Q: What is the target, and where does the binder sit?

A: It is an ATP-binding protein from Alcaligenaceae, possibly a single domain. The site is a largely helical surface, met by two helices of a 65-residue minibinder. All structures and binding effects here are computed, not measured.

Q: Here is the target: MPDSHDTLALPADLGAIPLALQWIEDLAERLGWPPRVTFGLTLSLDEALTNVVTYAFDPPGPGTPAITVSCQADDTRVKIELRDNGRPYDPTAGNPPSLVACLDEAQVGGHGVRLMRHYLDTLDYQHQDGWNCLTLVMTIA

And the starting binder, our first lead: MRSDEEIELLEARRIFRLSLFLRPISIEDRYNLGDDSEDGFYSFFYNIYKKITKFFDKLMDKLRR

Here is the predicted structure of the unmutated complex.
Amino acid sequence: MPDSHDTLALPADLGAIPLALQWIEDLAERLGWPPRVTFGLTLSLDEALTNVVTYAFDPPGPGTPAITVSCQADDTRVKIELRDNGRPYDPTAGNPPSLVACLDEAQVGGHGVRLMRHYLDTLDYQHQDGWNCLTLVMTIA
Amino acid sequence: MRSDEEIELLEARRIFRLSLFLRPISIEDRYNLGDDSEDGFYSFFYNIYKKITKFFDKLMDKLRR
Repeated sequence: MPDSHDTLALPADLGAIPLALQWIEDLAERLGWPPRVTFGLTLSLDEALTNVVTYAFDPPGPGTPAITVSCQADDTRVKIELRDNGRPYDPTAGNPPSLVACLDEAQVGGHGVRLMRHYLDTLDYQHQDGWNCLTLVMTIA
Repeated sequence: MRSDEEIELLEARRIFRLSLFLRPISIEDRYNLGDDSEDGFYSFFYNIYKKITKFFDKLMDKLRR
């Protein structure tokens, strides 16, 4: 499989999610990703992007909200980068589960990160120059 | 924002996604053989994920009208 790079600018609202999921589906088909890779990356991106649109722009920052998602893939791995210029928000810094059974956002988010780490070879968060960057990597072969 | 209905729908979607994330892990543990049937499982669950996610997207669009 040849090296490839693709980037998509997304609206900073809930409409970003269906656009990003269509984008990654098209990539998976064009690049012929194994089913486990397609499943792992797509559901991970869904979880991560949902967190961004839910939390990164509340409260709003000084600039125009922006979200981008990019993919770099070669014959051995796929790297997805999700970037936003919202407030610093590290989705990988989950709190321990509450002893009280509940469905609050913090509890669900913590479980989502554990599941992403099961599938992903890399889940890395950085914040630089006003941008959050979440990196998702899976090995193809 | 927005409405209580949108919040509930988004939460239901998140719970559904979590359940689909978990399903193949349980199957992998049970079929600790690494055969090609795992590709079949992932394709099957991915297709379910796509259909139900598109259904949620249509519902969300209706609530935003």

In binder helix 2, Tyr42 touches target Pro35, Arg36, Phe39 and Tyr119, while Tyr46 touches target Thr38, Phe39 and Thr42. Is binding lower or higher after Tyr42→Asp/Tyr46→Arg?

A: Far lower, by prediction, and the binder cannot be placed reliably. Charged side chains probably make poor substitutes for rings around target Phe39.

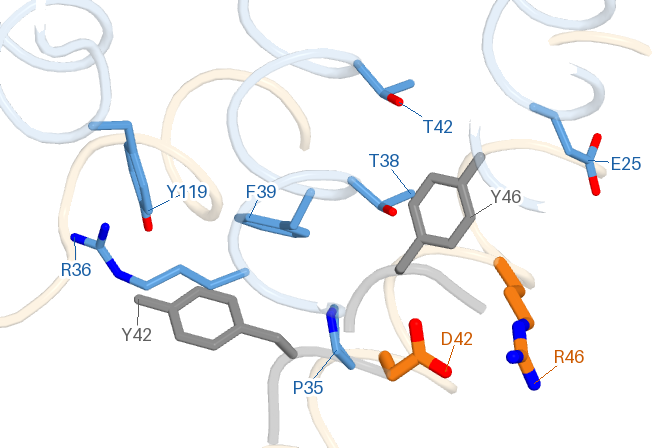
Tyr42→Asp/Tyr46→Arg overlaid on the lead's pose, with old side chains gray, new ones orange, and target residues, including Arg36 and Phe39, blue. The close-ups each come from a single predicted structure, whose polar contacts are dashed; the text counts only contacts that most of the models share.

Q: In binder helix 1, Leu18 rests against target His111 and Leu115, and Glu28 pairs with target Arg36. Verdict on Leu18→Lys/Glu28→Gln?

A: Predicted neutral, so the lead stays. The salt bridge goes, but lysine keeps both of leucine's partners, probably through its long hydrocarbon stem.

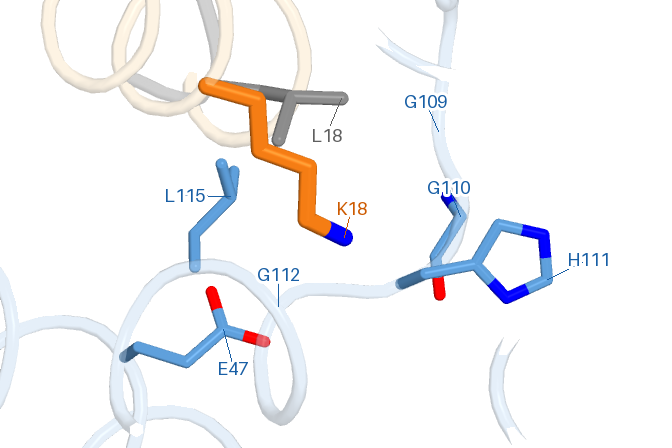
Leu18→Lys beside target His111 and Leu115.

Q: Also in helix 1, Arg17 forms salt bridges with target Asp46 and Glu47, and Phe21 nestles among target Leu43, Ser44, Leu115, Met116 and Tyr119. Your call on Arg17→His/Phe21→Trp: keep, cut, or indifferent?

A: Cut; predicted binding worsens. Histidine only hydrogen-bonds to target Asp46, and tryptophan keeps the packing but loses a backbone hydrogen bond to target Tyr119. Losing arginine's charge pairing may matter.

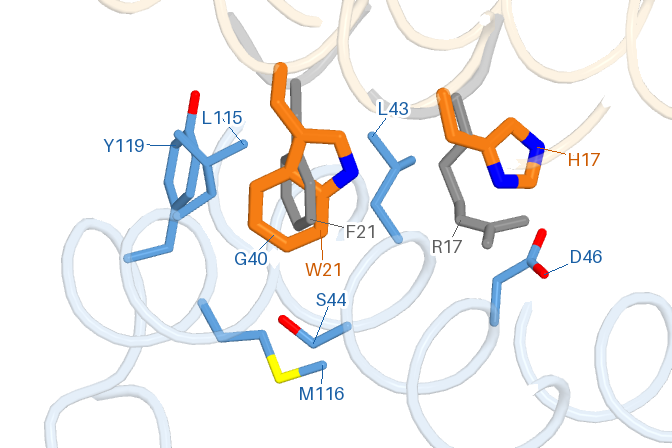
Arg17→His/Phe21→Trp near target Leu43, Asp46 and Tyr119.

Q: Binder Tyr49, in helix 2, touches target Thr42 and Leu43 and hydrogen-bonds to Asp46. Following Leu18→Ala/Tyr49→Phe, how does the binder compare with the current lead?

A: It is predicted to bind worse. Alanine no longer reaches target Leu115, and phenylalanine adds target Leu21 but lacks the hydrogen-bonding hydroxyl. Either loss could be responsible.

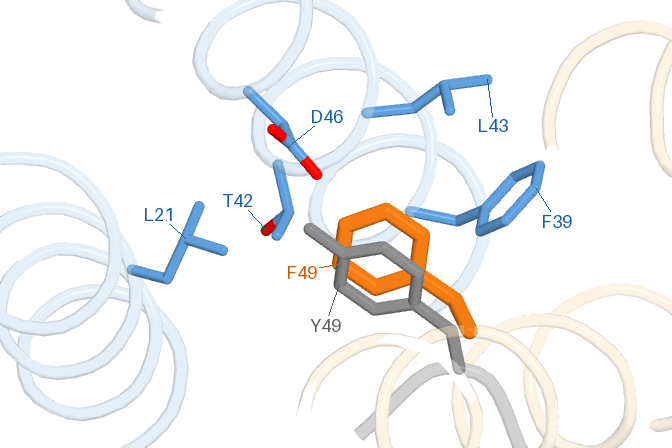
Tyr49→Phe among target Leu21, Thr42, Leu43 and Asp46.

Q: Binder Arg13, in helix 1, pairs with target Asp46, and Lys50, in helix 2, with target Glu25. Is the interaction likely to be reinforced by Arg13→Ala/Lys50→Phe?

A: No, likely undermined severely, with no dependable binding arrangement predicted. Removing both positive charges presumably costs the binder its hold on these acids.

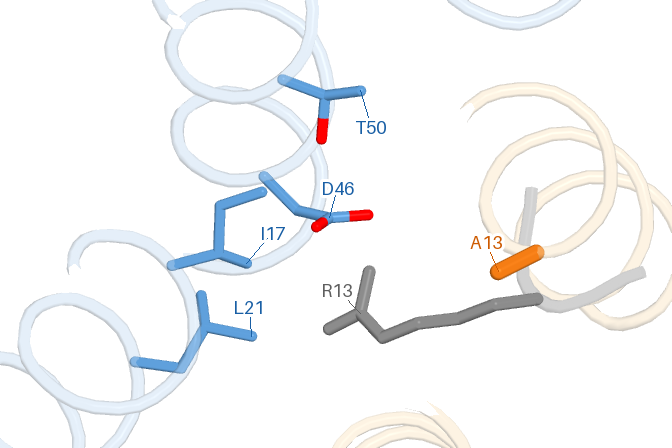
Arg13→Ala near target Asp46 and Thr50.

Q: Back to binder Leu18, on target His111 and Leu115, and Tyr46, by target Phe39. Is binding lower or higher after Leu18→Ile/Tyr46→Arg?

A: Lower, in the model. Isoleucine keeps its partners and adds target Val108. Arginine leaves target Phe39 and Thr42 and takes target Glu25 from binder Lys50, apparently sacrificing packing just to relocate a salt bridge.

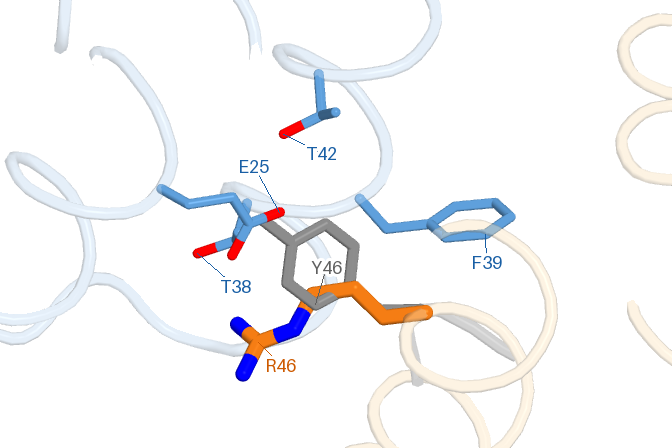
Tyr46→Arg with target Glu25, Thr38 and Phe39.

Q: Verdict on Arg17→Ser/Phe21→Val, where the old residues hold target Asp46, Glu47 and the hydrophobic patch around Leu43?

A: Predicted detrimental. Serine makes no lasting contact, and valine touches target Phe39, Leu43 and Leu115 but loses Ser44, Met116 and Tyr119. Both seem too short.

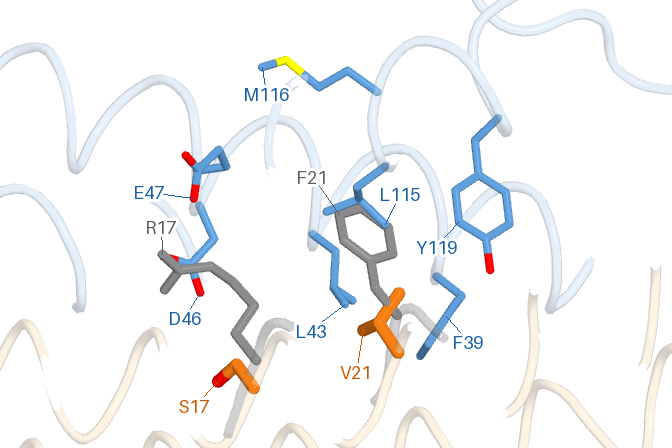
Arg17→Ser/Phe21→Val near target Leu43, Asp46, Glu47 and Met116.

Q: Binder Met1, in the terminal loop, has no stable partner, and Leu20, in helix 1, grazes target Phe39 and Leu43. Your call on Met1→Ser/Leu20→Met?

A: Keep; predicted binding improves, and this becomes the current lead. Serine stays free and methionine grazes the same residues. Binder Arg14 gains a salt bridge to target Glu47, but the mutated residues' own contacts don't explain the improvement.

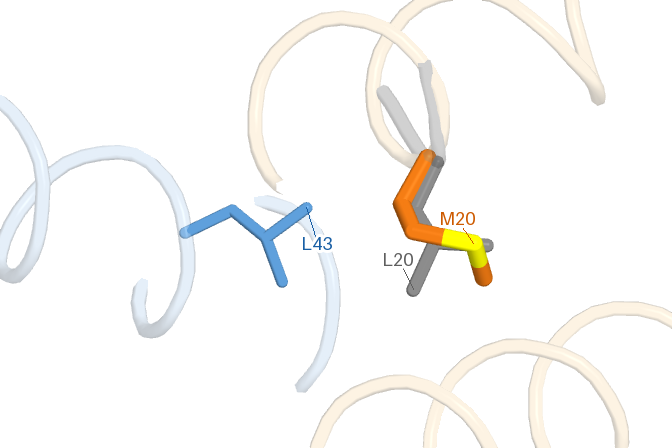
Leu20→Met beside target Leu43.

Q: In binder helix 1, Glu6 brushes target Leu14 and Ile27 has no regular contact. How does Glu6→Ile/Ile27→Val compare with the current lead?

A: It is predicted to bind better, so both mutations carry forward. Their contacts are unchanged, while binder Arg64 settles against target Leu14. A nonpolar neighbor may suit that leucine, though the cause is unclear.

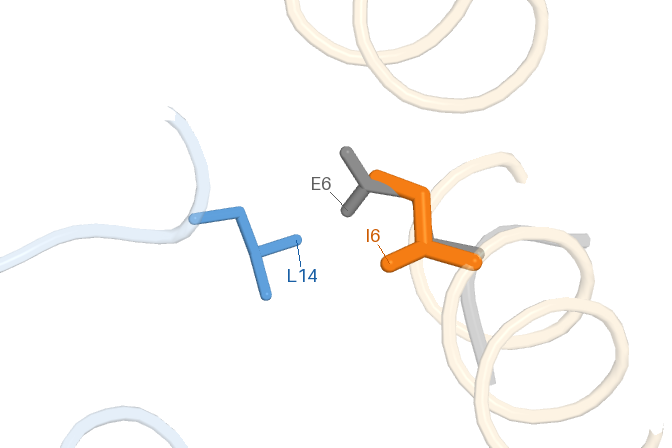
Glu6→Ile beside target Leu14.

Q: Binder Asn32, in a loop, holds nothing on the target; Thr53, in helix 2, skims target Leu21 and Asp46. Is Asn32→Gly/Thr53→Arg likely to reinforce the interaction?

A: No, it is predicted to undermine it. Arginine lies against target Leu21 and pairs with Glu25, yet binder Arg17 slips off target Leu43. That shift, or a floppier loop, may outweigh the gains.

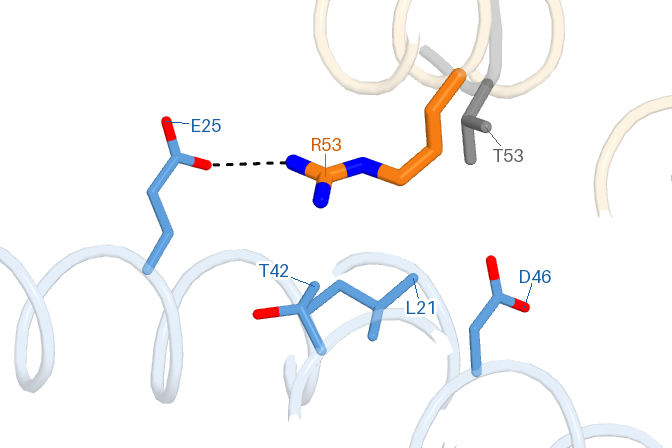
Thr53→Arg near target Leu21 and Glu25.

Q: Binder Leu22, in helix 1, touches target Leu115, and Tyr46 still covers target Phe39. Lower or higher after Leu22→Glu/Tyr46→Phe?

A: Neither; predicted binding is essentially the same, and the lead stands. Glutamate keeps target Leu115 and hydrogen-bonds to His111. Phenylalanine retains tyrosine's partners and adds target Leu43, suggesting the ring matters more than the hydroxyl.

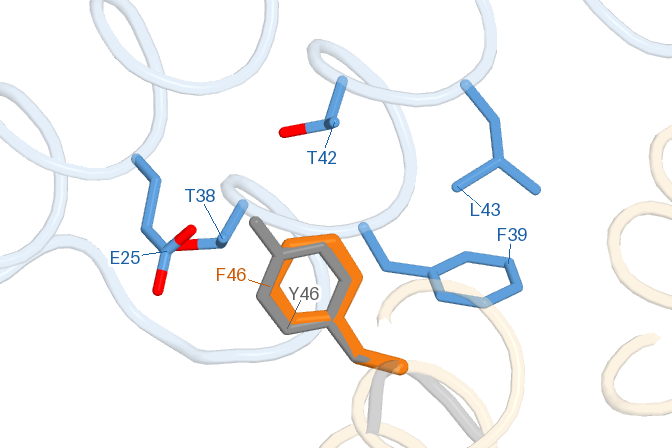
Tyr46→Phe among target Thr38, Phe39, Thr42 and Leu43.

Q: Binder Pro24, in helix 1, sits on target Phe39, and Glu38, in helix 2, just reaches target Arg36. Verdict on Pro24→Lys/Glu38→Phe?

A: Detrimental, by prediction. Lysine still meets target Phe39, while the new phenylalanine finds no partner. Binder Phe21 trades target Leu43, Ser44 and Met116 for Arg114 and His118, a displacement that plausibly explains the drop.

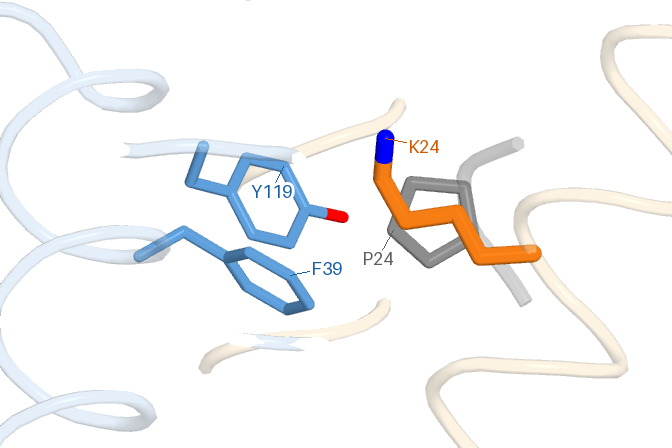
Pro24→Lys near target Phe39 and Tyr119.

Q: Keep, cut, or indifferent on Arg13→Met/Phe21→Tyr, which alters a partner of target Asp46 and the ring against target Leu43 and Met116?

A: Cut; predicted binding worsens sharply, and no trustworthy placement emerges. Methionine cannot form the salt bridge, and a hydroxyl may fit the hydrophobic patch poorly; their effects aren't separable here.

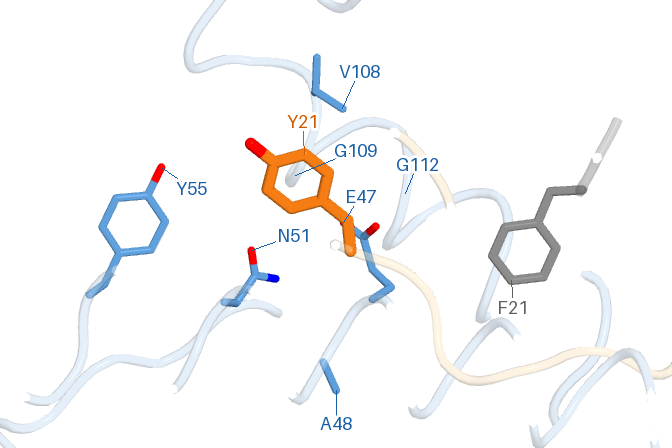
Phe21→Tyr overlaid on the lead's pose, with target Glu47, Asn51, Tyr55 and Val108.

Q: Binder Leu10, in helix 1, touches target Leu14, and Glu28 now only grazes target Arg36. How does Leu10→Phe/Glu28→Asp compare with the current lead?

A: Modelled binding is worse. Phenylalanine adds target Ile17 and Thr50, while aspartate has no steady partner. Binder Arg64 loses target Asp13 and Leu14, and binder Arg17 loses target Leu43, so the bulkier ring may disturb the fit.

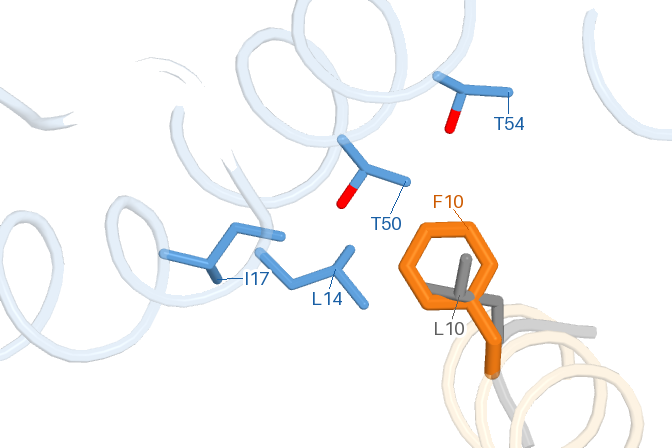
Leu10→Phe among target Leu14, Ile17 and Thr50.

Q: In binder helix 1, Ile15 touches target Leu103, and Leu18 still meets target His111 and Leu115. Is Ile15→Val/Leu18→Val likely to reinforce binding?

A: No, weaker binding is expected. The valines fall short of target Leu103 and Leu115, and binder Phe21 loses target Ser44 and Met116. As with alanine, position 18 may lack reach.

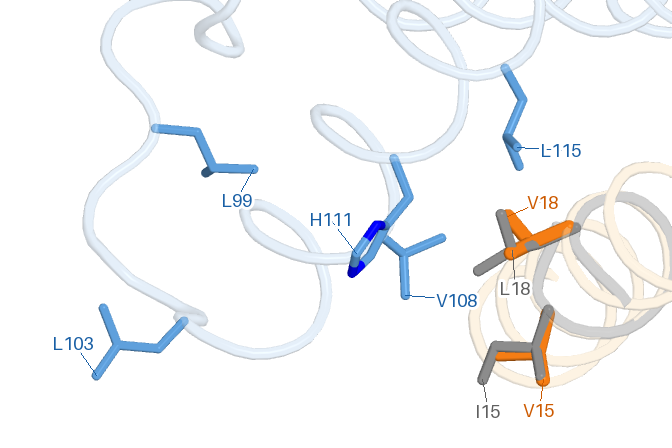
Ile15→Val/Leu18→Val near target Leu103, His111 and Leu115.

Q: Binder Arg64, in helix 2, pairs with target Asp13 and touches Leu14, while binder Ile15 meets target Leu103. Lower or higher after Ile15→Glu/Arg64→Gln?

A: Neither; the prediction is about level, so the lead stays. Glutamate has no lasting contact and glutamine merely brushes target Leu14, suggesting the old contacts are dispensable.

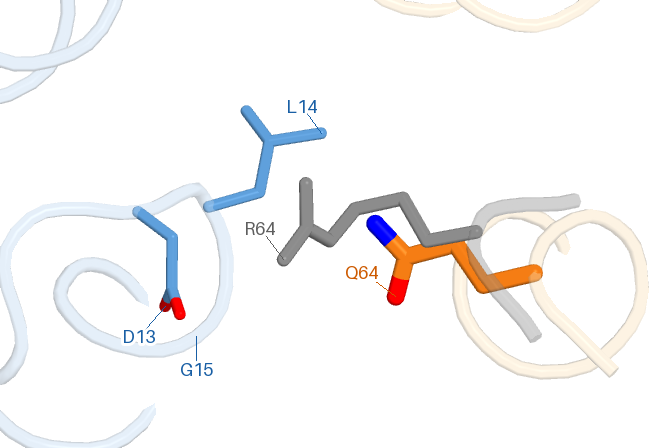
Arg64→Gln near target Asp13 and Leu14.

Q: Which design is best overall?

A: The one carrying Met1→Ser/Glu6→Ile/Leu20→Met/Ile27→Val, predicted to bind far better than the start, with a confidently modelled interface: SRSDEIIELLEARRIFRLSMFLRPISVEDRYNLGDDSEDGFYSFFYNIYKKITKFFDKLMDKLRR

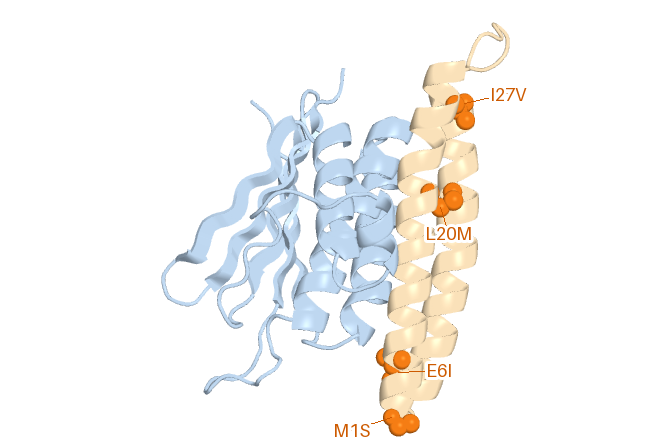
The final complex, with the target pale blue, the binder pale orange and the mutated side chains as orange spheres.

Q: So what does this target want from a binder?

A: The predictions favor preserving the core, with gains coming from its margins. Mutations come in pairs, so individual roles are inferred. Binder Arg13, Arg17 and Lys50 supply long, positive side chains for target Asp46, Glu47 and Glu25. Binder Phe21 fits the patch of target Leu43, Leu115 and Met116, supported by a side chain with enough reach, leucine or lysine, at binder position 18. Rings at binder positions 42 and 46 cover target Phe39, and binder Tyr49 offers its hydroxyl to target Asp46.

The predictions disfavor removing those positive charges, swapping those rings for charged residues, shortening position 18, or adding bulk that wins new contacts while unsettling binder Arg17 or Phe21.